Mutating an antibody against the iron transporter FeoA

The target is the iron transporter FeoA: MPNNVCLLSDLTPGDSAIITSISEEAPDAVRRRLNDLGFAPGTPITMTRRAPMGDPSMFRLRDYNICLRKSEAQQLHVTTPTSP

The starting antibody Fv, with each chain numbered sequentially: VH: DVQLQESGPSLVKPSQTLSLTCSVTGDTLSVNSWSWIRKFPGNRLEYMGYVLSGGNTYYNPSLKSRISITRDTSKNQYYLDLNSVTTEDTATYYCANQSFDYWGQGTLVTVSA VL: DIVLTQSPATLSVTPGNSVSLSCRASQSVLAFLHWYQQKSHESPRLLIKALNQRASGIPSRFSGSGSGTDFTLSINSVETEDFGMYFCQQIHSSNYTFGGGTKLEIK

Here is the predicted structure of the unmutated complex.
């Protein structure tokens, strides 16, 4: 099947995706932080784990790891490439 | 749409520093990472590295001792400096965004005595 | 570094026929592989991003498939404007390496 469009917050551990955009409704501070950390469109990202309490989640991109709260991750649109 | 254009000298002498500028115009709000790529004679492409809008960089290990990629976000300009060049650095140099859907037109740099 | 090996180096085809170009990675890149077309004296043109997503404006005769280490670019019913160089690129690791290219030429 073709790629799914979803939010970064929808990923579960082991899922990989490509960032497509930051939500137009993202708060300015969140947008600036995500831009500074390299969440640029076209960047591959992998969800690696979720904290035991269910939030935040850890993601890997650009050879480093970063934790995002759901309120931040939900601001990122992604596409998930799916194997045939 | 975003437009990228490389500029700089077309001829550099061995042992000098190759310095190029990538100028970006158009809708730049969605772009925060800029890459440099070069194409050697013989159609071989080499990824050189990137700079983020926040200043963090990544460099190809084969170039790490010689390369510097910097930016001036107020001008939407991104710079490549490659030190101590040799004739083997003769190539067409491109800049591109993180999605690699926008590339500059490329600039040929010849390293020759 | 992740090495990408493209084959064949040159592929001759009559317009109207279909072709497949191969890219093999030295280690898994998951689905994070791009395909480009580059014609003489032009910049690379992104065709397929992340395994199988056609870039904006790319005709449906171009498609990508594969996974992990083995990737294929397919061109159904090659047109005269399709001749040129084709490159793969992995974006799994930050040293975003390219394959050596396949030249598609008229038979």
């Amino acid at each position: 099947m073709p790629n799914n469009v979803c939010l970064l917050s929808d990923l579960t551990p082991g899922d990989s995706a490509i960032i497509t955009s930051i939500s137009e409704e993202a708060p300015d501070a969140v947008r600036r932080r995500l831009n500074d950390l390299g969440f640029a469109p076209g960047t591959p990202i992998t969800m690696t784990r979720r904290a035991p309490m269910g939030d935040p989640s850890m993601f890997r991109l650009r050879d480093y790891n970063i934790c995002l709260r759901k309120s931040e991750a939900q601001q990122l649109h992604v596409t998930t490439p799916t194997s045939p | 749409d975003v437009q990228l254009q490389e500029s700089g000298p077309s001829l550099v002498k061995p042992s000098q520093t190759l310095s190029l500028t990538c100028s970006v115009t158009g809708d730049t709000l969605s772009v925060n990472s800029w890459s440099w790529i070069r194409k050697f004679p013989g159609n071989r492409l080499e990824y050189m590295g990137y700079v983020l809008s926040g200043g963090n960089t990544y460099y190809n290990p084969s170039l790490k001792s010689r390369i510097s990629i910097t930016r001036d976000t107020s001008k939407n300009q991104y710079y490549l400096d490659l030190n101590s060049v040799t004739t083997e650095d003769t190539a067409t140099y491109y800049c591109a965004n993180q999605s690699f859907d926008y590339w500059g037109q490329g600039t040929l740099v010849t390293v020759s005595a | 570094d992740i090495v990408l090996t493209q084959s064949p180096a040159t592929l001759s085809v009559t317009p109207g026929n279909s072709v497949s170009l191969s890219c093999r990675a030295s280690q898994s890149v998951l689905a994070f592989l791009h395909w480009y077309q580059q014609k003489s004296h032009e910049s690379p043109r992104l065709l397929i991003k992340a395994l199988n997503q056609r870039a904006s404006g790319i005709p449906s005769r171009f498609s990508g498939s594969g996974s992990g280490t083995d990737f294929t670019l397919s061109i159904n019913s090659v047109e005269t404007e399709d001749f040129g160089m084709y490159f793969c690129q992995q974006i799994h690791s930050s040293n975003y390496t390219f394959g050596g290219g396949t030249k598609l030429e008229i038979k």

All structures and outcomes here are computed predictions, and none has been checked by experiment.

The first mutant has aspartate in place of heavy Gln98, which rests against FeoA's Ala40, Gly42 and Thr43 and hydrogen bonds to its Arg62. The predicted effect is neutral, and glutamine stays. The shorter aspartate keeps only the Ala40 contact, so the glutamine's other interactions seem dispensable here.

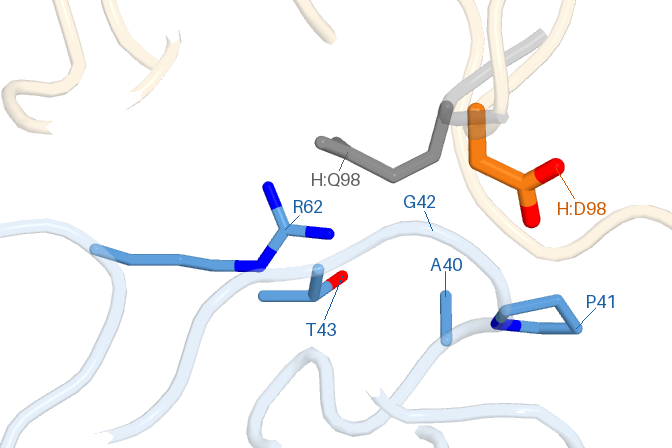
Aspartate in place of heavy Gln98 near FeoA's Ala40, Gly42, Thr43 and Arg62, with the old side chain gray, the new one orange and target residues blue. Throughout, dashed lines are the polar contacts of just the one model drawn; the discussion ignores those that don't recur across predictions.

Next comes glutamate in place of heavy Gly54, which just grazes FeoA's Asp36. The modelled interface holds steady, and the mutation is not kept. Glutamate also only grazes Asp36, probably too loosely for the like charges to matter. Elsewhere, light Gln53 gains a hydrogen bond to the target's Thr80 backbone, while heavy Leu52 loses touch with Gly38.

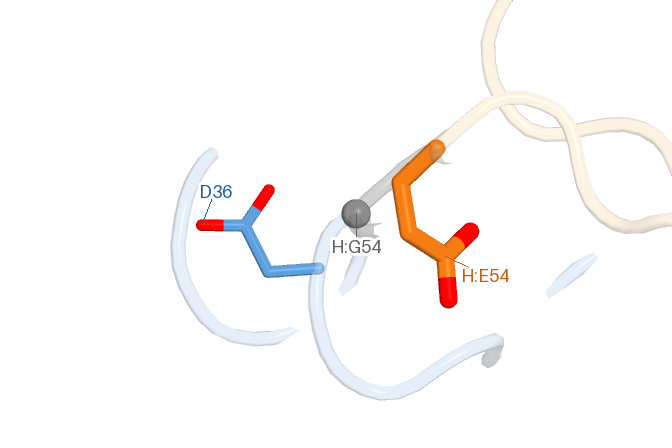
Glutamate in place of heavy Gly54, with FeoA's Asp36.

Light Ser94 hydrogen bonds to FeoA's Asp63. With histidine in place of Ser94, the antibody is far less likely to bind, by the model, so serine remains. No reliable bound arrangement emerges. Perhaps the ring cannot reproduce the small hydroxyl's bond.

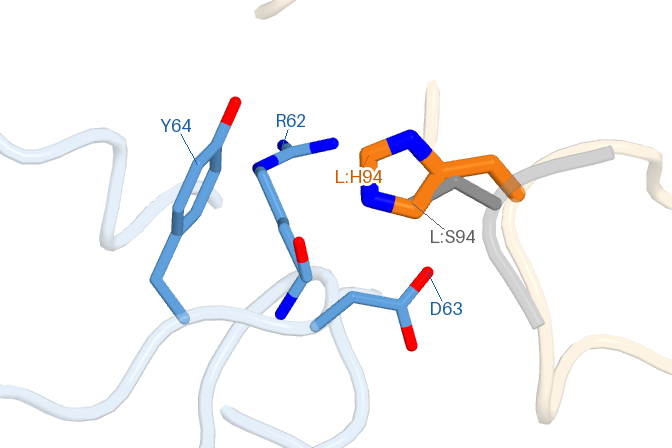
Histidine in place of light Ser94, with FeoA's Arg62, Asp63 and Tyr64.

Another mutant puts tryptophan in place of heavy Gln98, the residue spanning FeoA's Ala40, Gly42, Thr43 and Arg62. The modelled interface deteriorates, and the mutant is dropped. Tryptophan touches the same residues and hydrogen bonds to Thr43 instead of Arg62, but heavy Ser99 loses its bond to the target's Pro41 backbone. The bulky ring may be displacing its neighbor.

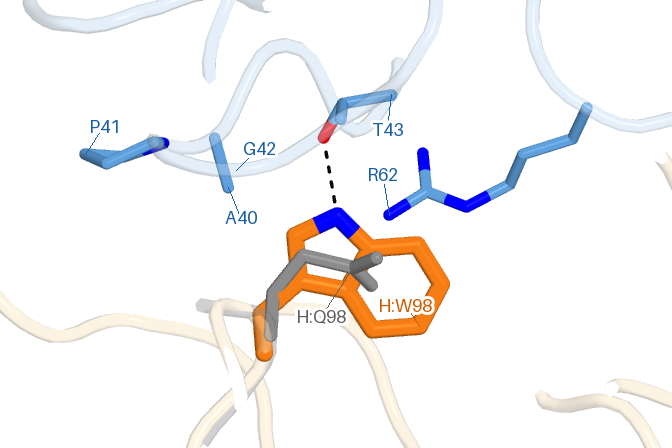
Tryptophan in place of heavy Gln98, with FeoA's Ala40 to Thr43 and Arg62.

Tyrosine in place of light Ser94 changes the partner of FeoA's Asp63 again. This is predicted to be very harmful and is discarded. The model cannot settle on a complex. Tyrosine has a hydroxyl too, but its rigid ring may hold that group too far out to stand in for serine's.

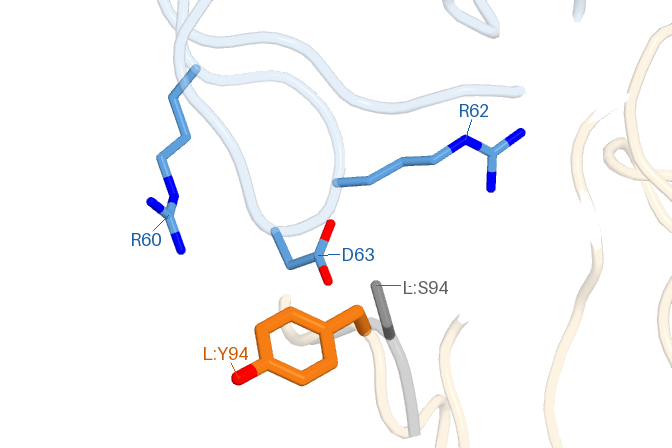
Tyrosine in place of light Ser94, with FeoA's Arg60, Arg62 and Asp63.

Two light-chain mutations come together: proline in place of Ile91, which lies against FeoA's Pro44, and glycine in place of Ser94, which bonds to its Asp63. The predicted effect is strongly negative, and neither is kept. There is no dependable docking to inspect. Proline constrains the backbone and glycine loosens it while removing the hydroxyl, so either could upset the loop.

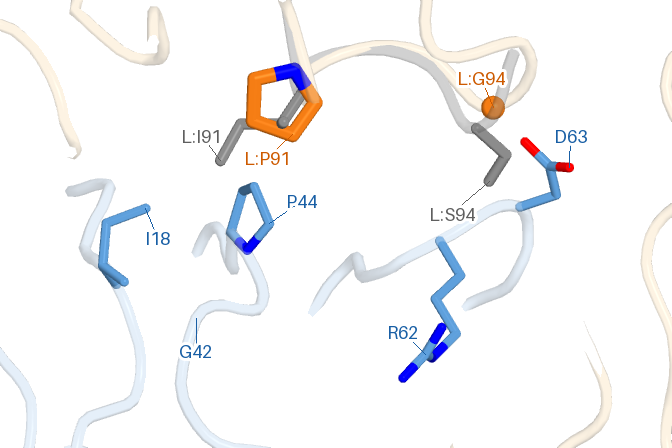
Proline in place of light Ile91 and glycine in place of light Ser94, with FeoA's Ile18, Pro44, Arg62 and Asp63.

Lysine in place of light Ser94 swaps the hydroxyl that bonds to FeoA's Asp63 for a positive charge. Predicted binding falls sharply, and serine stays. Once more the antibody finds no convincing placement. An opposite charge alone is apparently not enough beside this aspartate.

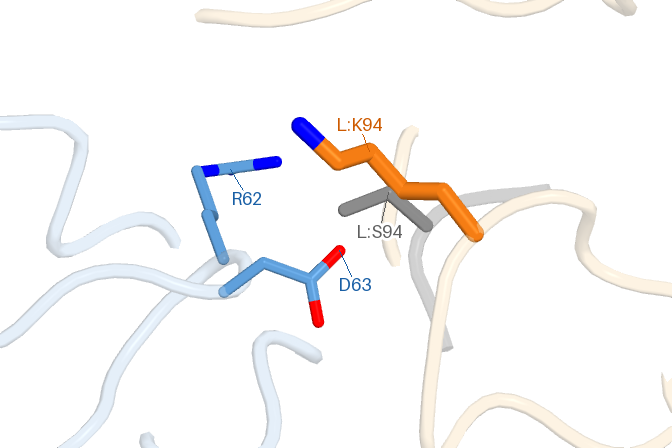
Lysine in place of light Ser94, with FeoA's Arg62 and Asp63.

Light Ala31 touches FeoA's Pro81. With phenylalanine in place of Ala31, the modelled interface improves, and this mutant becomes the best design so far. The ring keeps Pro81 and reaches the target strand at Ser16, Ala17 and Ile18. Light Leu51 also meets Pro81, though heavy Gln98 slips off Thr43. The gain probably comes from covering a largely nonpolar patch that a methyl group left open.

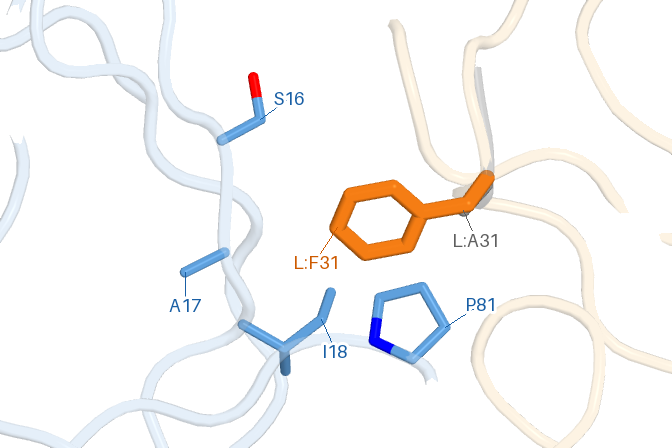
Phenylalanine in place of light Ala31, with FeoA's Ser16, Ala17, Ile18 and Pro81.

Building on that design, the next mutant has phenylalanine in place of heavy Leu52, which nestles against FeoA's Gly38 and Arg62. It is much less likely to bind, by the model, and leucine is retained. Phenylalanine touches the same residues, so the contacts do not explain the drop.

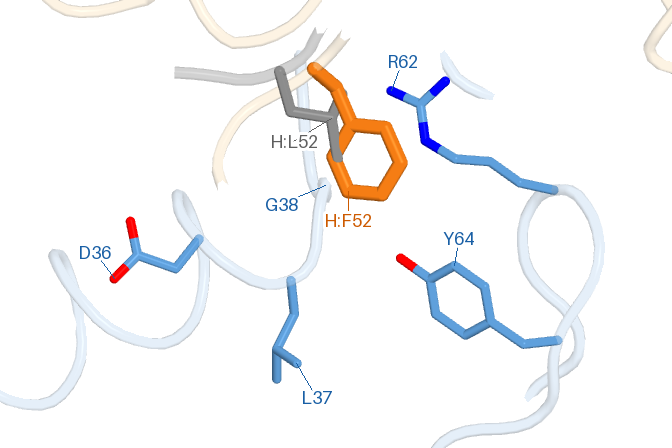
Phenylalanine in place of heavy Leu52, with FeoA's Gly38, Arg62 and their neighbors.

Tryptophan in place of light Tyr96 enlarges a residue that only brushes FeoA's Arg62. The modelled interface deteriorates badly, and the mutation is set aside. Tryptophan makes only glancing contact with Pro44 and Arg62, but the heavy chain's contacts shift. Tyr50 gains a hydrogen bond to the target's Arg62, Leu52 loses its contact with that arginine, and Gln98 lets go of both Arg62 and Gly42. The larger ring likely disturbs the packing around the arginine.

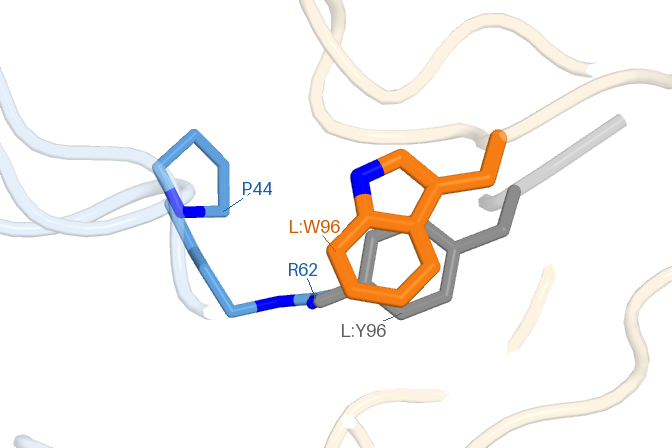
Tryptophan in place of light Tyr96, with FeoA's Pro44 and Arg62.

Light Phe31 covers FeoA's Ser16, Ala17, Ile18 and Pro81, and light Phe32 covers its Ser16, Ile18 and Pro44. Tyrosine in place of Phe31, together with leucine in place of Phe32, is predicted to be very harmful, so both phenylalanines stay. Tyrosine holds only Pro81, leucine loses Ser16, and light Leu51 leaves Pro81, although heavy Gln98 regains Thr43. Reduced coverage of the target strand is the likely cost, but the blame cannot be divided between the mutations.

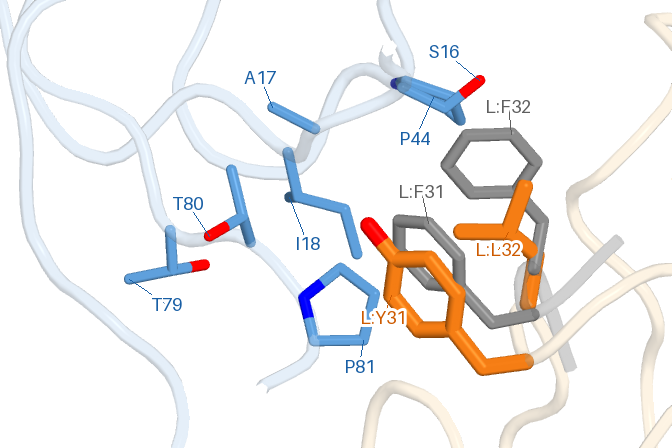
Tyrosine in place of light Phe31 and leucine in place of light Phe32, with FeoA's Ser16 to Ile18, Pro44 and Pro81.

Lysine in place of light Leu30 alters a residue that skims FeoA's Ser16. The predicted effect is positive, making this the best design so far. Lysine hydrogen bonds to the target's Ser16 and Thr46. Its long, flexible chain and amino tip seem to suit these hydroxyl-bearing residues, to which leucine's side chain could offer no bond.

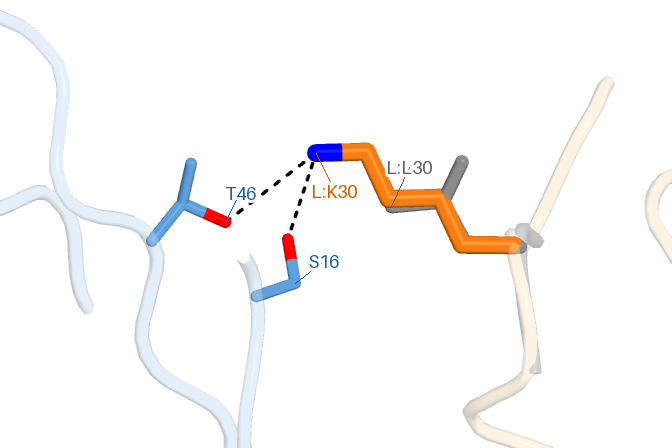
Lysine in place of light Leu30, with FeoA's Ser16 and Thr46.

Heavy Ser53 lightly touches FeoA's Asn35 and Asp36. Asparagine in place of Ser53 is predicted to be harmless but no help, and is not carried forward. Asparagine makes no lasting contact with the target, and there was probably little to lose.

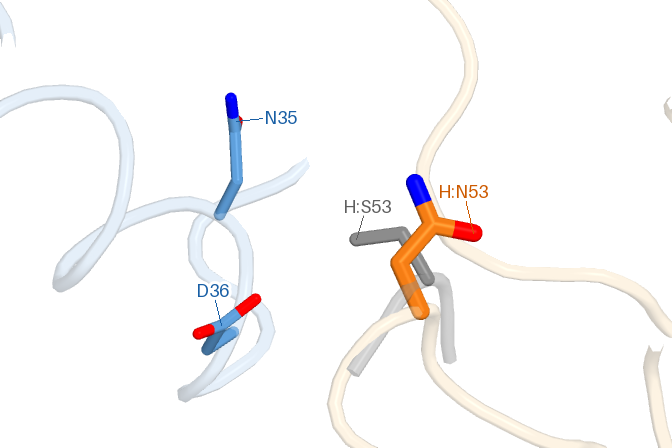
Asparagine in place of heavy Ser53, with FeoA's Asn35 and Asp36.

One mutant changes both chains, with serine in place of heavy Val31, which has no consistent target contact, and isoleucine in place of light Gln53, which leans on FeoA's Asn3. It is more likely to bind, by the model, and both mutations join the best design so far. The serine grazes the target's Asn35 and Pro41, while the isoleucine sits against Pro81. Light Asn52 also reaches Pro81, heavy Ser53 settles against Asn35, and heavy Ser33 hydrogen bonds to Arg62. Nonpolar packing on a proline ring is a plausible benefit, but neither mutation is tested alone.

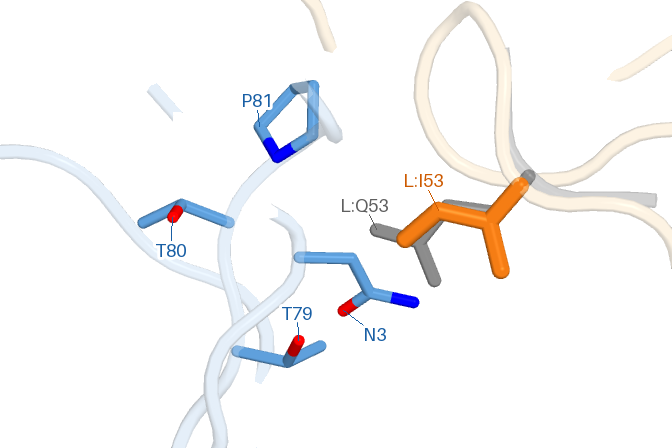
Isoleucine in place of light Gln53, with FeoA's Asn3, Thr79, Thr80 and Pro81.

Heavy Ser30 hydrogen bonds through its backbone to FeoA's Asn35. Threonine in place of Ser30 leaves the modelled interface about as good as before, and serine is kept. The same bond persists, as one might expect when the side chain takes no part in it.

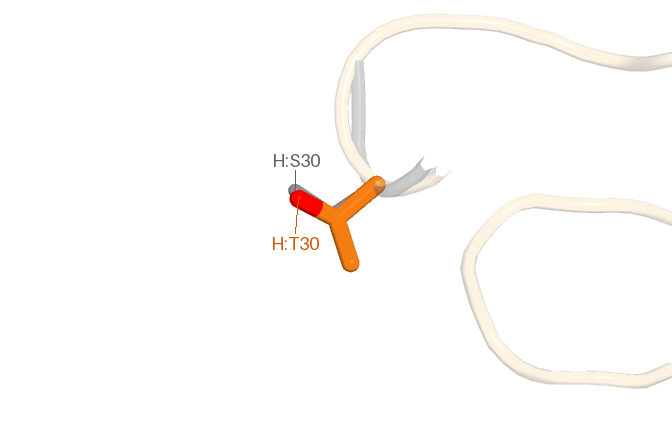
Threonine in place of heavy Ser30, with no target residue near enough to draw.

Next is valine in place of light Phe32, the ring lying across FeoA's Ser16, Ile18 and Pro44. The predicted effect is strongly negative, so phenylalanine remains. Valine reaches only Pro44, and light Asn52 loses Pro81. Light Phe31 picks up Ile18, and heavy Ser53 bonds to the backbone of Asn35 and Asp36, without making up the loss. Valine is probably too short to bridge the target's two strands.

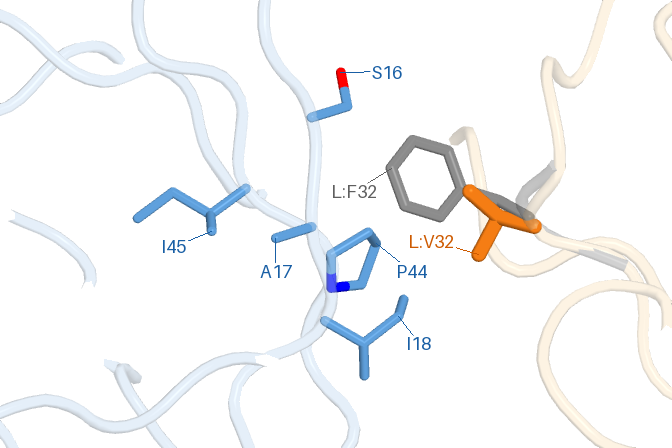
Valine in place of light Phe32, with FeoA's Ser16 to Ile18, Pro44 and Ile45.

Arginine in place of light Ser94 revisits the hydrogen bond to FeoA's Asp63. The predicted effect is about neutral, and the best design so far keeps serine. Arginine lies along the target's Arg62 and Asp63, forming a salt bridge with Asp63 and bonding to it through its own backbone. Heavy Ser53 also bonds to the backbone of Asn35 and Asp36. Size or charge alone thus seems a poor explanation for the earlier losses here. Arginine's broad tip may engage Asp63 in a way lysine's cannot, though the surrounding design has also changed since then.

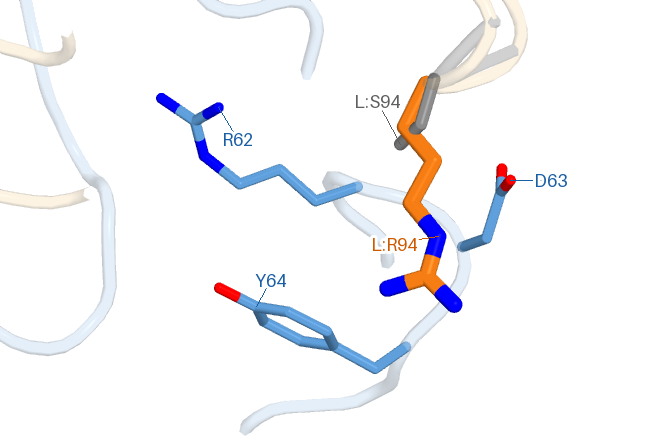
Arginine in place of light Ser94, with FeoA's Arg62, Asp63 and Tyr64.

Heavy Ser99 hydrogen bonds to the backbone of FeoA's Pro41, and light Ile91 rests on its Pro44. With threonine in place of Ser99 and phenylalanine in place of Ile91, the modelled interface deteriorates sharply, and both are dropped. Threonine touches Pro41 without the bond, while phenylalanine meets Ile18 as well as Pro44. In the heavy chain, Tyr50 replaces Ser33 in bonding to Arg62, Ser53 leaves Asn35 and Gln98 leaves Gly42. Added bulk may unsettle the middle of the interface, with either mutation or both responsible.

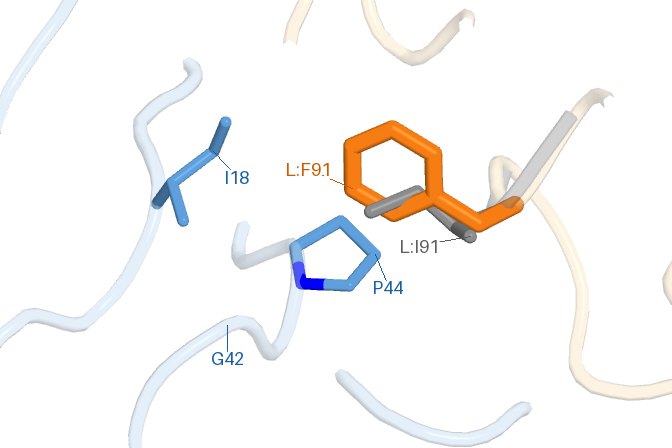
Phenylalanine in place of light Ile91, with FeoA's Ile18, Gly42 and Pro44.

The best design overall carries heavy Ser31 and light Lys30, Phe31 and Ile53. Its interface is confidently modelled, and it is predicted to be far more likely to bind than the starting antibody.

Its sequence is: VH: DVQLQESGPSLVKPSQTLSLTCSVTGDTLSSNSWSWIRKFPGNRLEYMGYVLSGGNTYYNPSLKSRISITRDTSKNQYYLDLNSVTTEDTATYYCANQSFDYWGQGTLVTVSA VL: DIVLTQSPATLSVTPGNSVSLSCRASQSVKFFLHWYQQKSHESPRLLIKALNIRASGIPSRFSGSGSGTDFTLSINSVETEDFGMYFCQQIHSSNYTFGGGTKLEIK

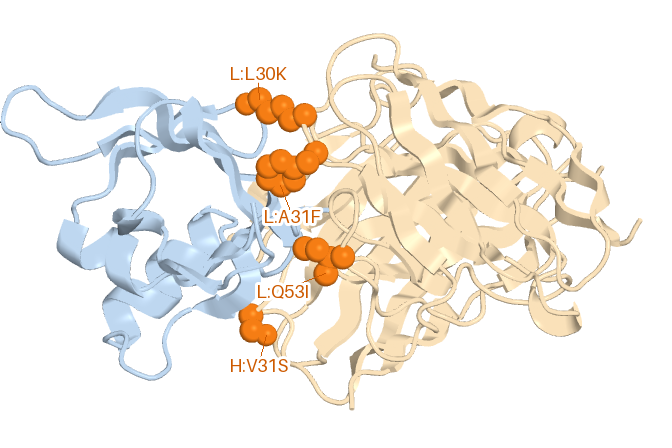
The final complex, with FeoA pale blue, the antibody pale orange and side chains that differ from the start as orange spheres.

Against FeoA, the predictions favor broad nonpolar coverage from the light chain: phenylalanines at 31 and 32 over the target's Ser16 to Ile18, Pro44 and Pro81, with Ile91 also on Pro44. Light Ile53 adds to the packing on Pro81, though its benefit is seen only together with heavy Ser31. At the edge of this patch, they favor a long hydrogen bond donor, light Lys30, reaching the target's Ser16 and Thr46.

Around the target's Pro41, Arg62 and Asp63, the predictions favor keeping the existing fit. That means heavy Ser99 bonded to the Pro41 backbone, heavy Leu52 against Gly38 and Arg62, heavy Gln98 or aspartate beside Ala40, and serine or arginine at light 94 for Asp63. Heavy 30, 53 and 54 tolerate the substitutions tried but gain nothing from them. The changes to avoid, by the model, are shrinking light Phe32, putting histidine, tyrosine or lysine at light 94, and introducing larger aromatic side chains at heavy 52, heavy 98 or light 96.